# Side-chain replacements in a minibinder against a Nickievirus DUF2284 protein

A tyrosine on one of the target's helices sits at the center of this site, where the starting binder's second helix and C-terminal tail both meet it. The target is a DUF2284 domain-containing protein from Nickievirus, possibly a single domain of it, and the binder has 66 residues. All structures and changes in binding described here are computed, not measured.

Target sequence: MIDANLRTLKVHEEHGYTMKNGMCSRCGYNELCRSQSDEVSACKAYEPVLAFQSLAGCELSFNTVRLGSAWSKRVKPGSTVALVNKAGEKLASAIVEAVRVGPRIEMIAEHAAANHLMVARKAQQPNAELTRVLRNLYGPNYLARAETMTVIYLRINE

Starting binder sequence: QEPTLEEAMQEMKEEIKREKKEAEEKFLKSGSKSPKSIEEFIQELLNIVESNVMKFLNDFFGFPPQ

This is the structural model for those sequences.
């Protein structure tokens, strides 16, 4: 987990992604776009990246979650995001339908049944299962420190 | 409004330094130098680094992949 995340950091640093304004460096078209620039402040093609392992559970409206509140400031209903796998390949574009932010325990209780990981596994206990998955993904130390969670409702653009 | 990659990485590095300093102060204040106490302190330093790297990747890139 941590070693794979450090390799991801190194790849981004080595590719020389835009450093000044941040928009293009977070965009799912970053490596492919010939129009990127450190002066870009608005772009109709901009799609901030959300990392996914696969699109299982994403066939209808679904949510994905991220710890903290940073993502609640980056996207709003109508925003488009890029769903990208660990190899950096774009799996799909998705449209944000809703964003919720609040205490982690409450967000899990309210939204876990619609989370794409829980949908994909047909979870019988989605609250407990999502909590377990998040502990495995983030580790118990960071999860324990993250009292806030952002829930992002999406649908895939066909 | 949002930080650049360099700014976000610098913020992460500064937070790691702050948390390590706090952990070092607590360890020294305890007065213990037993092998177990030292091992627990080293593990706490590792946890500080891991937690802050995870936070950075989650906040800036939407990682880890889910």
């Amino acid at each position: 987990m941590i070693d794979a995340n450090l390799r991801t950091l190194k790849v981004h640093e080595e590719h020389g992604y835009t450093m000044k304004n941040g928009m293009c460096s977070r965009c799912g078209y970053n490596e492919l776009c010939r129009s990127q620039s450190d002066e870009v402040s608005a772009c109709k093609a901009y799609e901030p990246v959300l990392a996914f392992q696969s699109l299982a559970g994403c066939e209808l409206s679904f949510n994905t979650v991220r710890l903290g509140s940073a993502w609640s400031k980056r996207v709003k209903p109508g925003s488009t995001v890029a769903l990208v796998n660990k190899a950096g390949e774009k799996l799909a574009s998705a449209i944000v339908e809703a964003v919720r932010v609040g205490p982690r325990i409450e967000m899990i209780a309210e939204h876990a049944a619609a989370n794409h990981l829980m949908v994909a596994r047909k979870a019988q206990q989605p609250n407990a299962e999502l909590t377990r998955v998040l502990r495995n993904l983030y580790g118990p130390n960071y999860l324990a420190r993250a009292e806030t969670m952002t829930v992002i409702y999406l649908r895939i653009n066909e | 409004q949002e930080p650049t990659l360099e700014e976000a990485m610098q913020e992460m590095k500064e937070e790691i330094k702050r948390e390590k300093k706090e952990a070092e102060e607590k360890f020294l204040k305890s007065g213990s130098k037993s092998p177990k106490s030292i091992e627990e302190f080293i593990q706490e330093l590792l946890n500080i680094v891991e937690s802050n790297v995870m936070k950075f990747l989650n906040d800036f890139f939407g990682f880890p992949p889910q």

The central tyrosine is target Y138. Each variant is made from, and compared with, the parent sequence, meaning the best design up to that point.

## The second helix and its exit into the tail

The first variant, L46→E, alters a leucine in the binder's second helix that has no steady target contact. The replacement is predicted to be neutral and is not kept. The glutamate also stays clear of the target, which probably explains the tolerance, although binder T4 loses its contact with target N21.

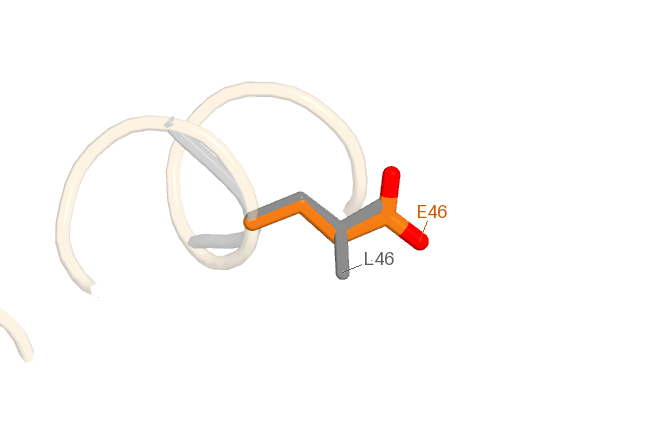
L46→E, with the old binder laid onto the new pose and no target residue near enough to draw; close-ups show old side chains in gray, new ones in orange and target residues in blue. Dashes in these pictures mark polar contacts in a single prediction; the discussion ignores those that don't recur across predictions.

P64→I replaces a tail proline that rests against target L137 and Y138. By the score this variant is far inferior, and it is discarded. No reliable bound arrangement emerges. Isoleucine is also hydrophobic, so the proline may matter for its compact ring and the restraint it places on the backbone.

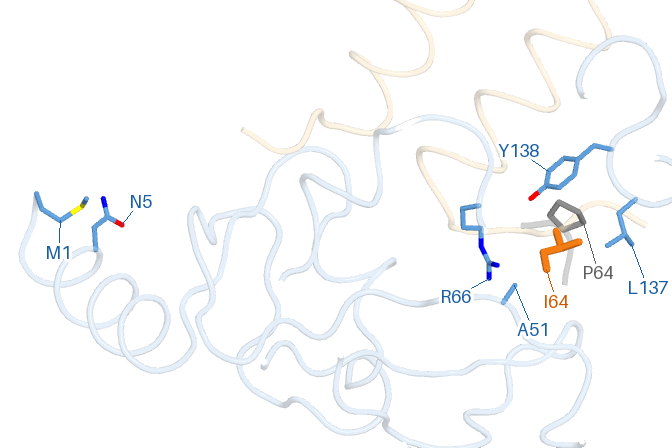
P64→I, shown with target residues including A51, R66, L137 and Y138.

N58→W, F60→E and G62→V are made together. Binder N58 hydrogen-bonds to target Y138 and the L67 backbone, and through its own backbone to W71. Binder F60 lies against target R26, while the G62 backbone bonds to target A51 and R66. The combination is predicted to be strongly deleterious and is dropped. Its placement on the target is uncertain. Tryptophan could disrupt the asparagine's polar network and valine could strain the glycine turn, but the effects cannot be separated.

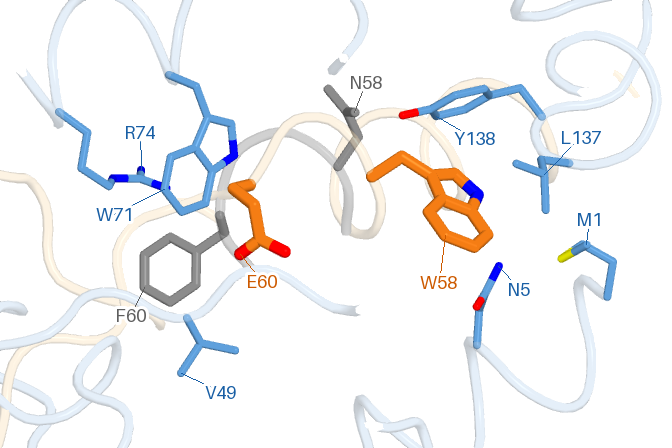
N58→W and F60→E, with the variant laid onto the earlier design's pose near target V49, W71, R74, L137 and Y138.

Another variant combines K55→Y, N58→S and Q66→Y. Binder K55 lies on target Y142, and N58 makes the bonds just described. The terminal Q66 contacts target R66 and L137 and hydrogen-bonds to R66, Y138 and the backbones of A51 and V65. The result is greatly inferior by the score, so the parent sequence stands. The model cannot place this binder confidently. Serine may be too short to bridge the asparagine's partners, though either tyrosine could also be responsible.

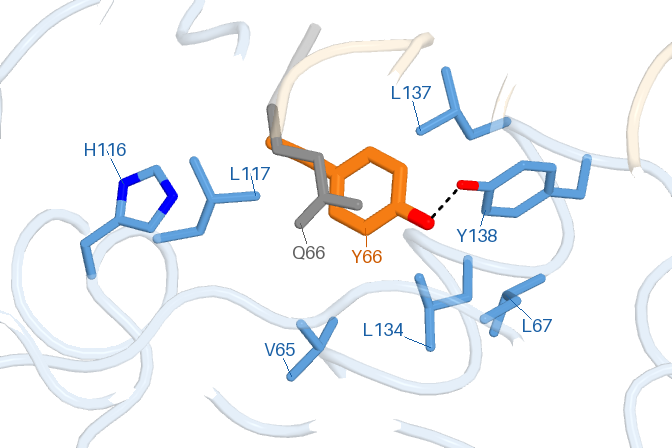
Q66→Y among target V65, L67, H116, L117, L134, L137 and Y138.

D59→E lengthens an acidic binder residue that touches target A70 and bonds through its backbone to R74. The predicted effect is neutral, and aspartate stays. Glutamate keeps both interactions, as might be expected when the hydrogen bond needs no side chain. Elsewhere, binder S51 gains contact with target N141, and binder N58 loses its bond to target W71.

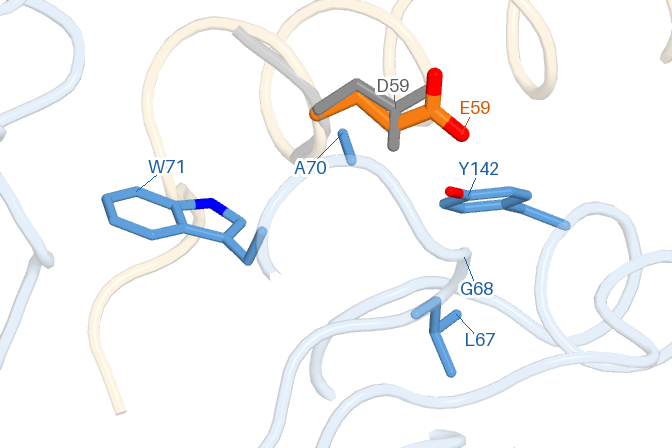
D59→E beside target L67, A70, W71 and Y142.

L57→H changes a second-helix leucine that has no persistent contact with the target. It is predicted to be severely deleterious and is not retained. The complex becomes poorly defined, which the lost side chain's target contacts cannot explain. The leucine may instead support the binder's own hydrophobic packing, a role less suited to polar histidine.

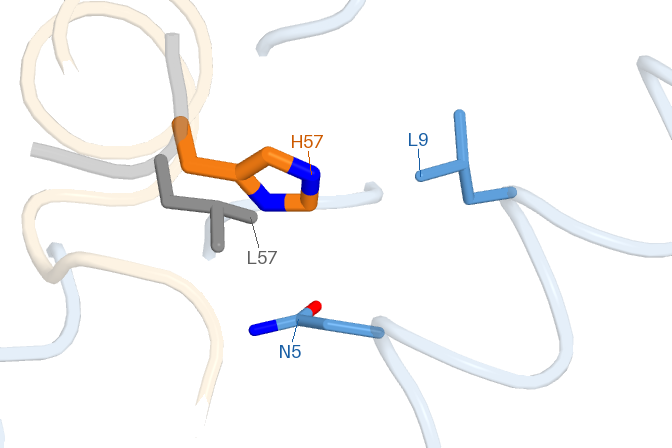
L57→H near target N5 and L9.

## The flanks of the site

E6→K, S51→V and F63→W span the binder. E6, in the first helix, makes no steady target contact, S51 lies against target Y142 and R145, and F63 touches target A51. Together they are predicted to be beneficial, and the variant becomes the parent sequence. K6 remains away from the target, whereas V51 adds target N141 to the serine's partners. W63 now rests on target K86, and binder P65 gains packing against target Q53. Valine may cover the tyrosine better than serine does, and an indole suits the aliphatic stem of a lysine, but no replacement can be credited alone.

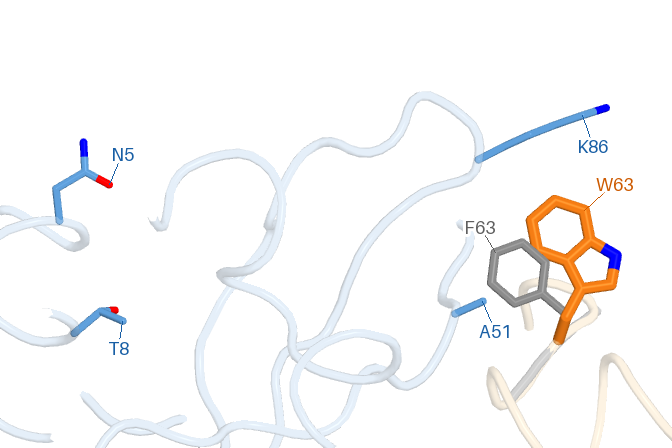
F63→W with target N5, T8, A51 and K86.

E2→D is paired with K55→L. Binder E2 packs against and forms salt bridges with target R26 and R74, and its backbone bonds to N21. Binder K55 contacts target Y142. This pair is far inferior by the score and is set aside. No dependable complex is modelled. Aspartate keeps the charge but may not reach both arginines, and branched leucine may fit the tyrosine less well than a flexible chain. Either could account for the loss.

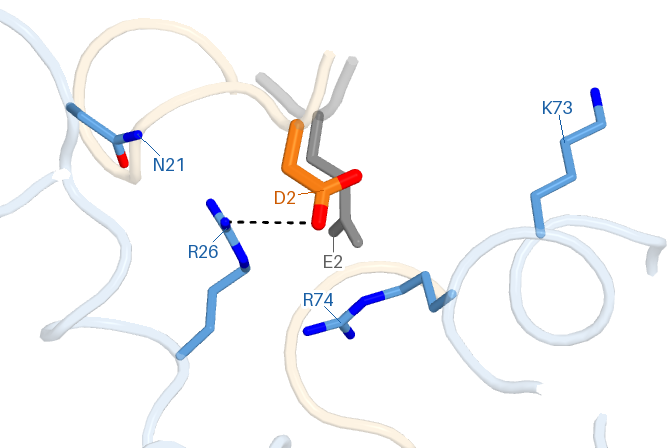
E2→D near target N21, R26, K73 and R74.

## The C-terminal residue and the arginine patch

L5→M, F60→M and Q66→L come as a set. Binder L5 only grazes target S25, F60 packs against target R26 with a backbone bond to R74, and Q66 retains its starting contacts. The set is predicted to be deleterious and is not adopted. M5 brushes target K20, N21, G22 and R26, while M60 keeps R26 but loses the R74 bond. L66 lies against target V65, R66 and L137 and adds a backbone bond to Q53, but gives up the bonds to V65, R66 and Y138. Binder G62 and P65 also lose target A51 and K86, respectively. The forfeited hydrogen bonds are a plausible cause, though none is isolated.

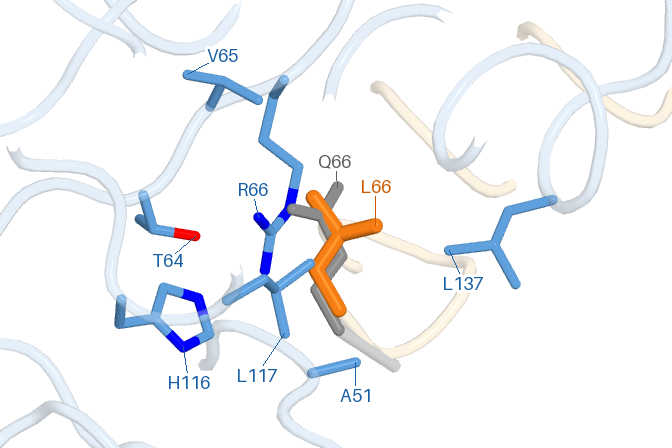
Q66→L with target A51, V65, R66, L117 and L137 among its neighbors.

Q66→W alone replaces the terminal glutamine, with its polar links to target V65, R66 and Y138. The prediction is neutral, leaving the parent sequence unchanged. The indole reaches a hydrophobic pocket lined by target L117, L130, V133, L134, L137 and Y138, and keeps the bond to the V65 backbone. However, the bonds to R66 and Y138 disappear, as does the contact of binder P65 with target K86. These gains and losses may cancel.

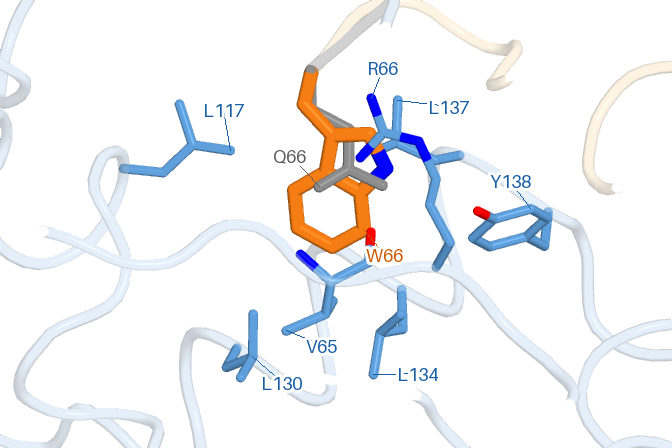
Q66→W amid target V65, R66, L117, L130, L134, L137 and Y138.

K55→M and F60→N alter the binder residues lying on target Y142 and R26, respectively. This variant is superior by the score and becomes the parent sequence. M55 keeps the Y142 contact, while N60 hydrogen-bonds to R26 and no longer bonds to R74. Binder N58 gains packing on target Y142, binder L5 settles against target R26, and the backbone bond to target A51 shifts from binder G62 to F61. Methionine removes a positive charge near target R145, and asparagine offers the arginine patch an acceptor. Either or both may help.

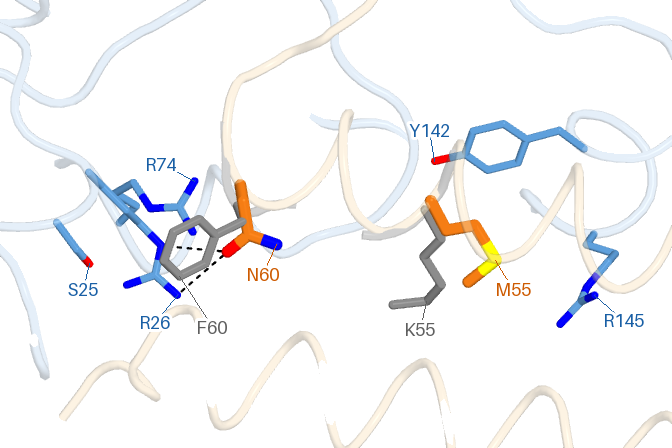
K55→M and F60→N with target S25, R26, R74, Y142 and R145.

## The helix face at target Y142 and R145

M55→Y puts an aromatic ring where binder methionine contacts target Y142. A strongly deleterious effect is predicted, and methionine is retained. The binder no longer has a well-defined position. Since lysine and methionine both fit here, while the leucine and tyrosine variants all fare poorly, the site may prefer a slender, flexible chain.

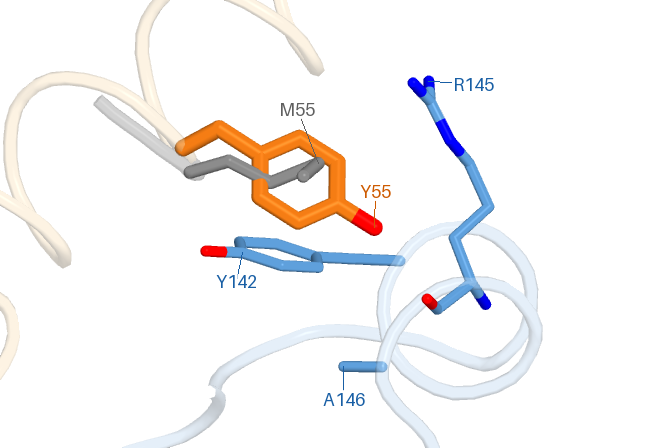
M55→Y beside target Y142, R145 and A146.

Q1→N, V51→S and N60→E are applied together. Binder Q1 has no steady target partner, V51 packs against target N141, Y142 and R145, and N60 bonds to target R26. The variant proves far inferior by the score and is abandoned. Its binding mode is unresolved. Serine gives up the valine's nonpolar surface, although earlier designs dock with it. Glutamate at 60 has now appeared in two poorly scoring combinations despite the nearby arginines, but its own effect remains unknown.

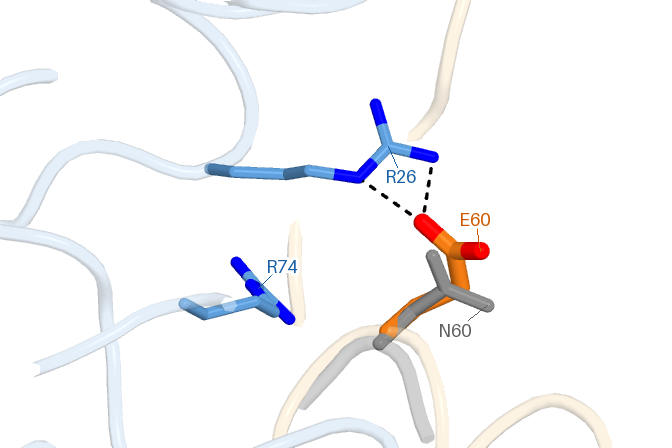
N60→E next to target R26 and R74.

V51→K substitutes a long, charged side chain for the binder valine on target N141, Y142 and R145. This is predicted to be highly deleterious, and valine stays. No convincing complex forms in the model. Lysine probably brings both excess length and a like charge toward R145, at a position that accommodates the smaller, neutral serine and valine.

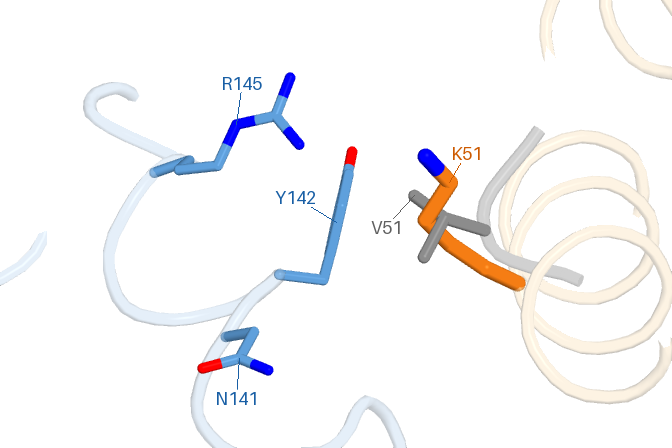
V51→K with target N141, Y142 and R145.

## The first helix and the tail

L5→W and E19→Q both fall in the binder's first helix. L5 now contacts target M19, S25 and R26, and E19 forms a salt bridge with target R145. By the score the pair is inferior, and it is not carried forward. W5 lies against target L9 and M19, leaving S25 and R26, while Q19 makes only a hydrogen bond to R145. New contacts appear, including a bond from binder E2 to target Y46, but they may not offset the lost charge pair or the altered packing.

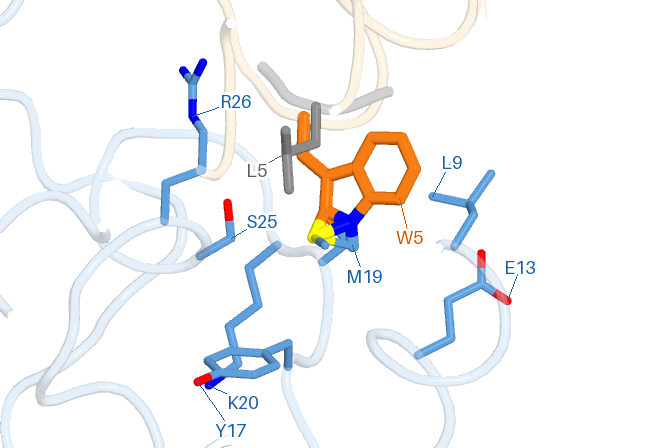
L5→W with target residues including L9, Y17, M19, S25 and R26.

Q66→W returns in a parent sequence that now contains M55 and N60. The outgoing glutamine still bonds to target V65, R66 and Y138 and touches L137. Here the replacement is predicted to be beneficial, and it is kept. Tryptophan occupies the same hydrophobic pocket, this time with a hydrogen bond to target Y138, and binder P65 keeps its contact with target K86. At the other end, binder E2 gains target G22 and binder T4 gains target D38, while binder L5 loses target M19 and R26. Filling the pocket while preserving the tyrosine bond may explain the difference from the earlier neutral result.

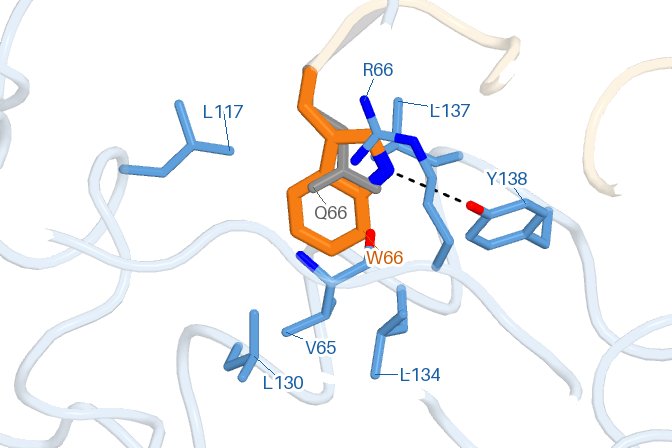
Q66→W surrounded by target V65, R66, L117, L130, L134, L137 and Y138.

## The resulting interface

The best design carries E6→K, S51→V, K55→M, F60→N, F63→W and Q66→W. It is far superior to the starting binder by the score, and its interface is predicted with confidence.

Final binder sequence: QEPTLKEAMQEMKEEIKREKKEAEEKFLKSGSKSPKSIEEFIQELLNIVEVNVMMFLNDNFGWPPW

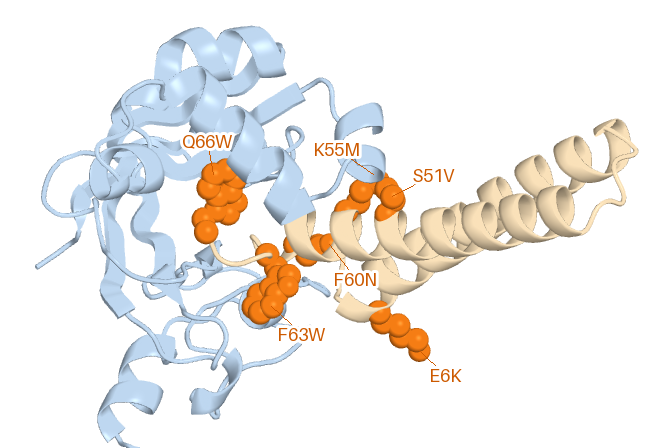
The final complex, with the target in pale blue, the binder in pale orange and side chains that differ from the start as orange spheres.

Around target Y138, the predictions favor proline at binder position 64 and tryptophan at 66, with the indole in the hydrophobic pocket and a hydrogen bond to the tyrosine preserved. Binder M54 packs against the same ring, and N58 supplies a polar network, though N58 is only ever replaced in combination. The tail's backbone bonds to target A51, Q53 and R66, and W63 and P65 rest on target A51 and K86.

Along target Y142, the favored binder side chains are small and nonpolar at 51 and flexible and uncharged at 55. The target's arginines are met by binder E2 at R26 and R74, E19 at R145, and the neutral acceptor N60 at R26, although these preferences rest on combined replacements. Binder positions 46 and 59 tolerate glutamate. The predictions argue against lysine at 51, tyrosine at 55, isoleucine at 64 and histidine at 57, where leucine appears to matter despite making no steady contact with the target.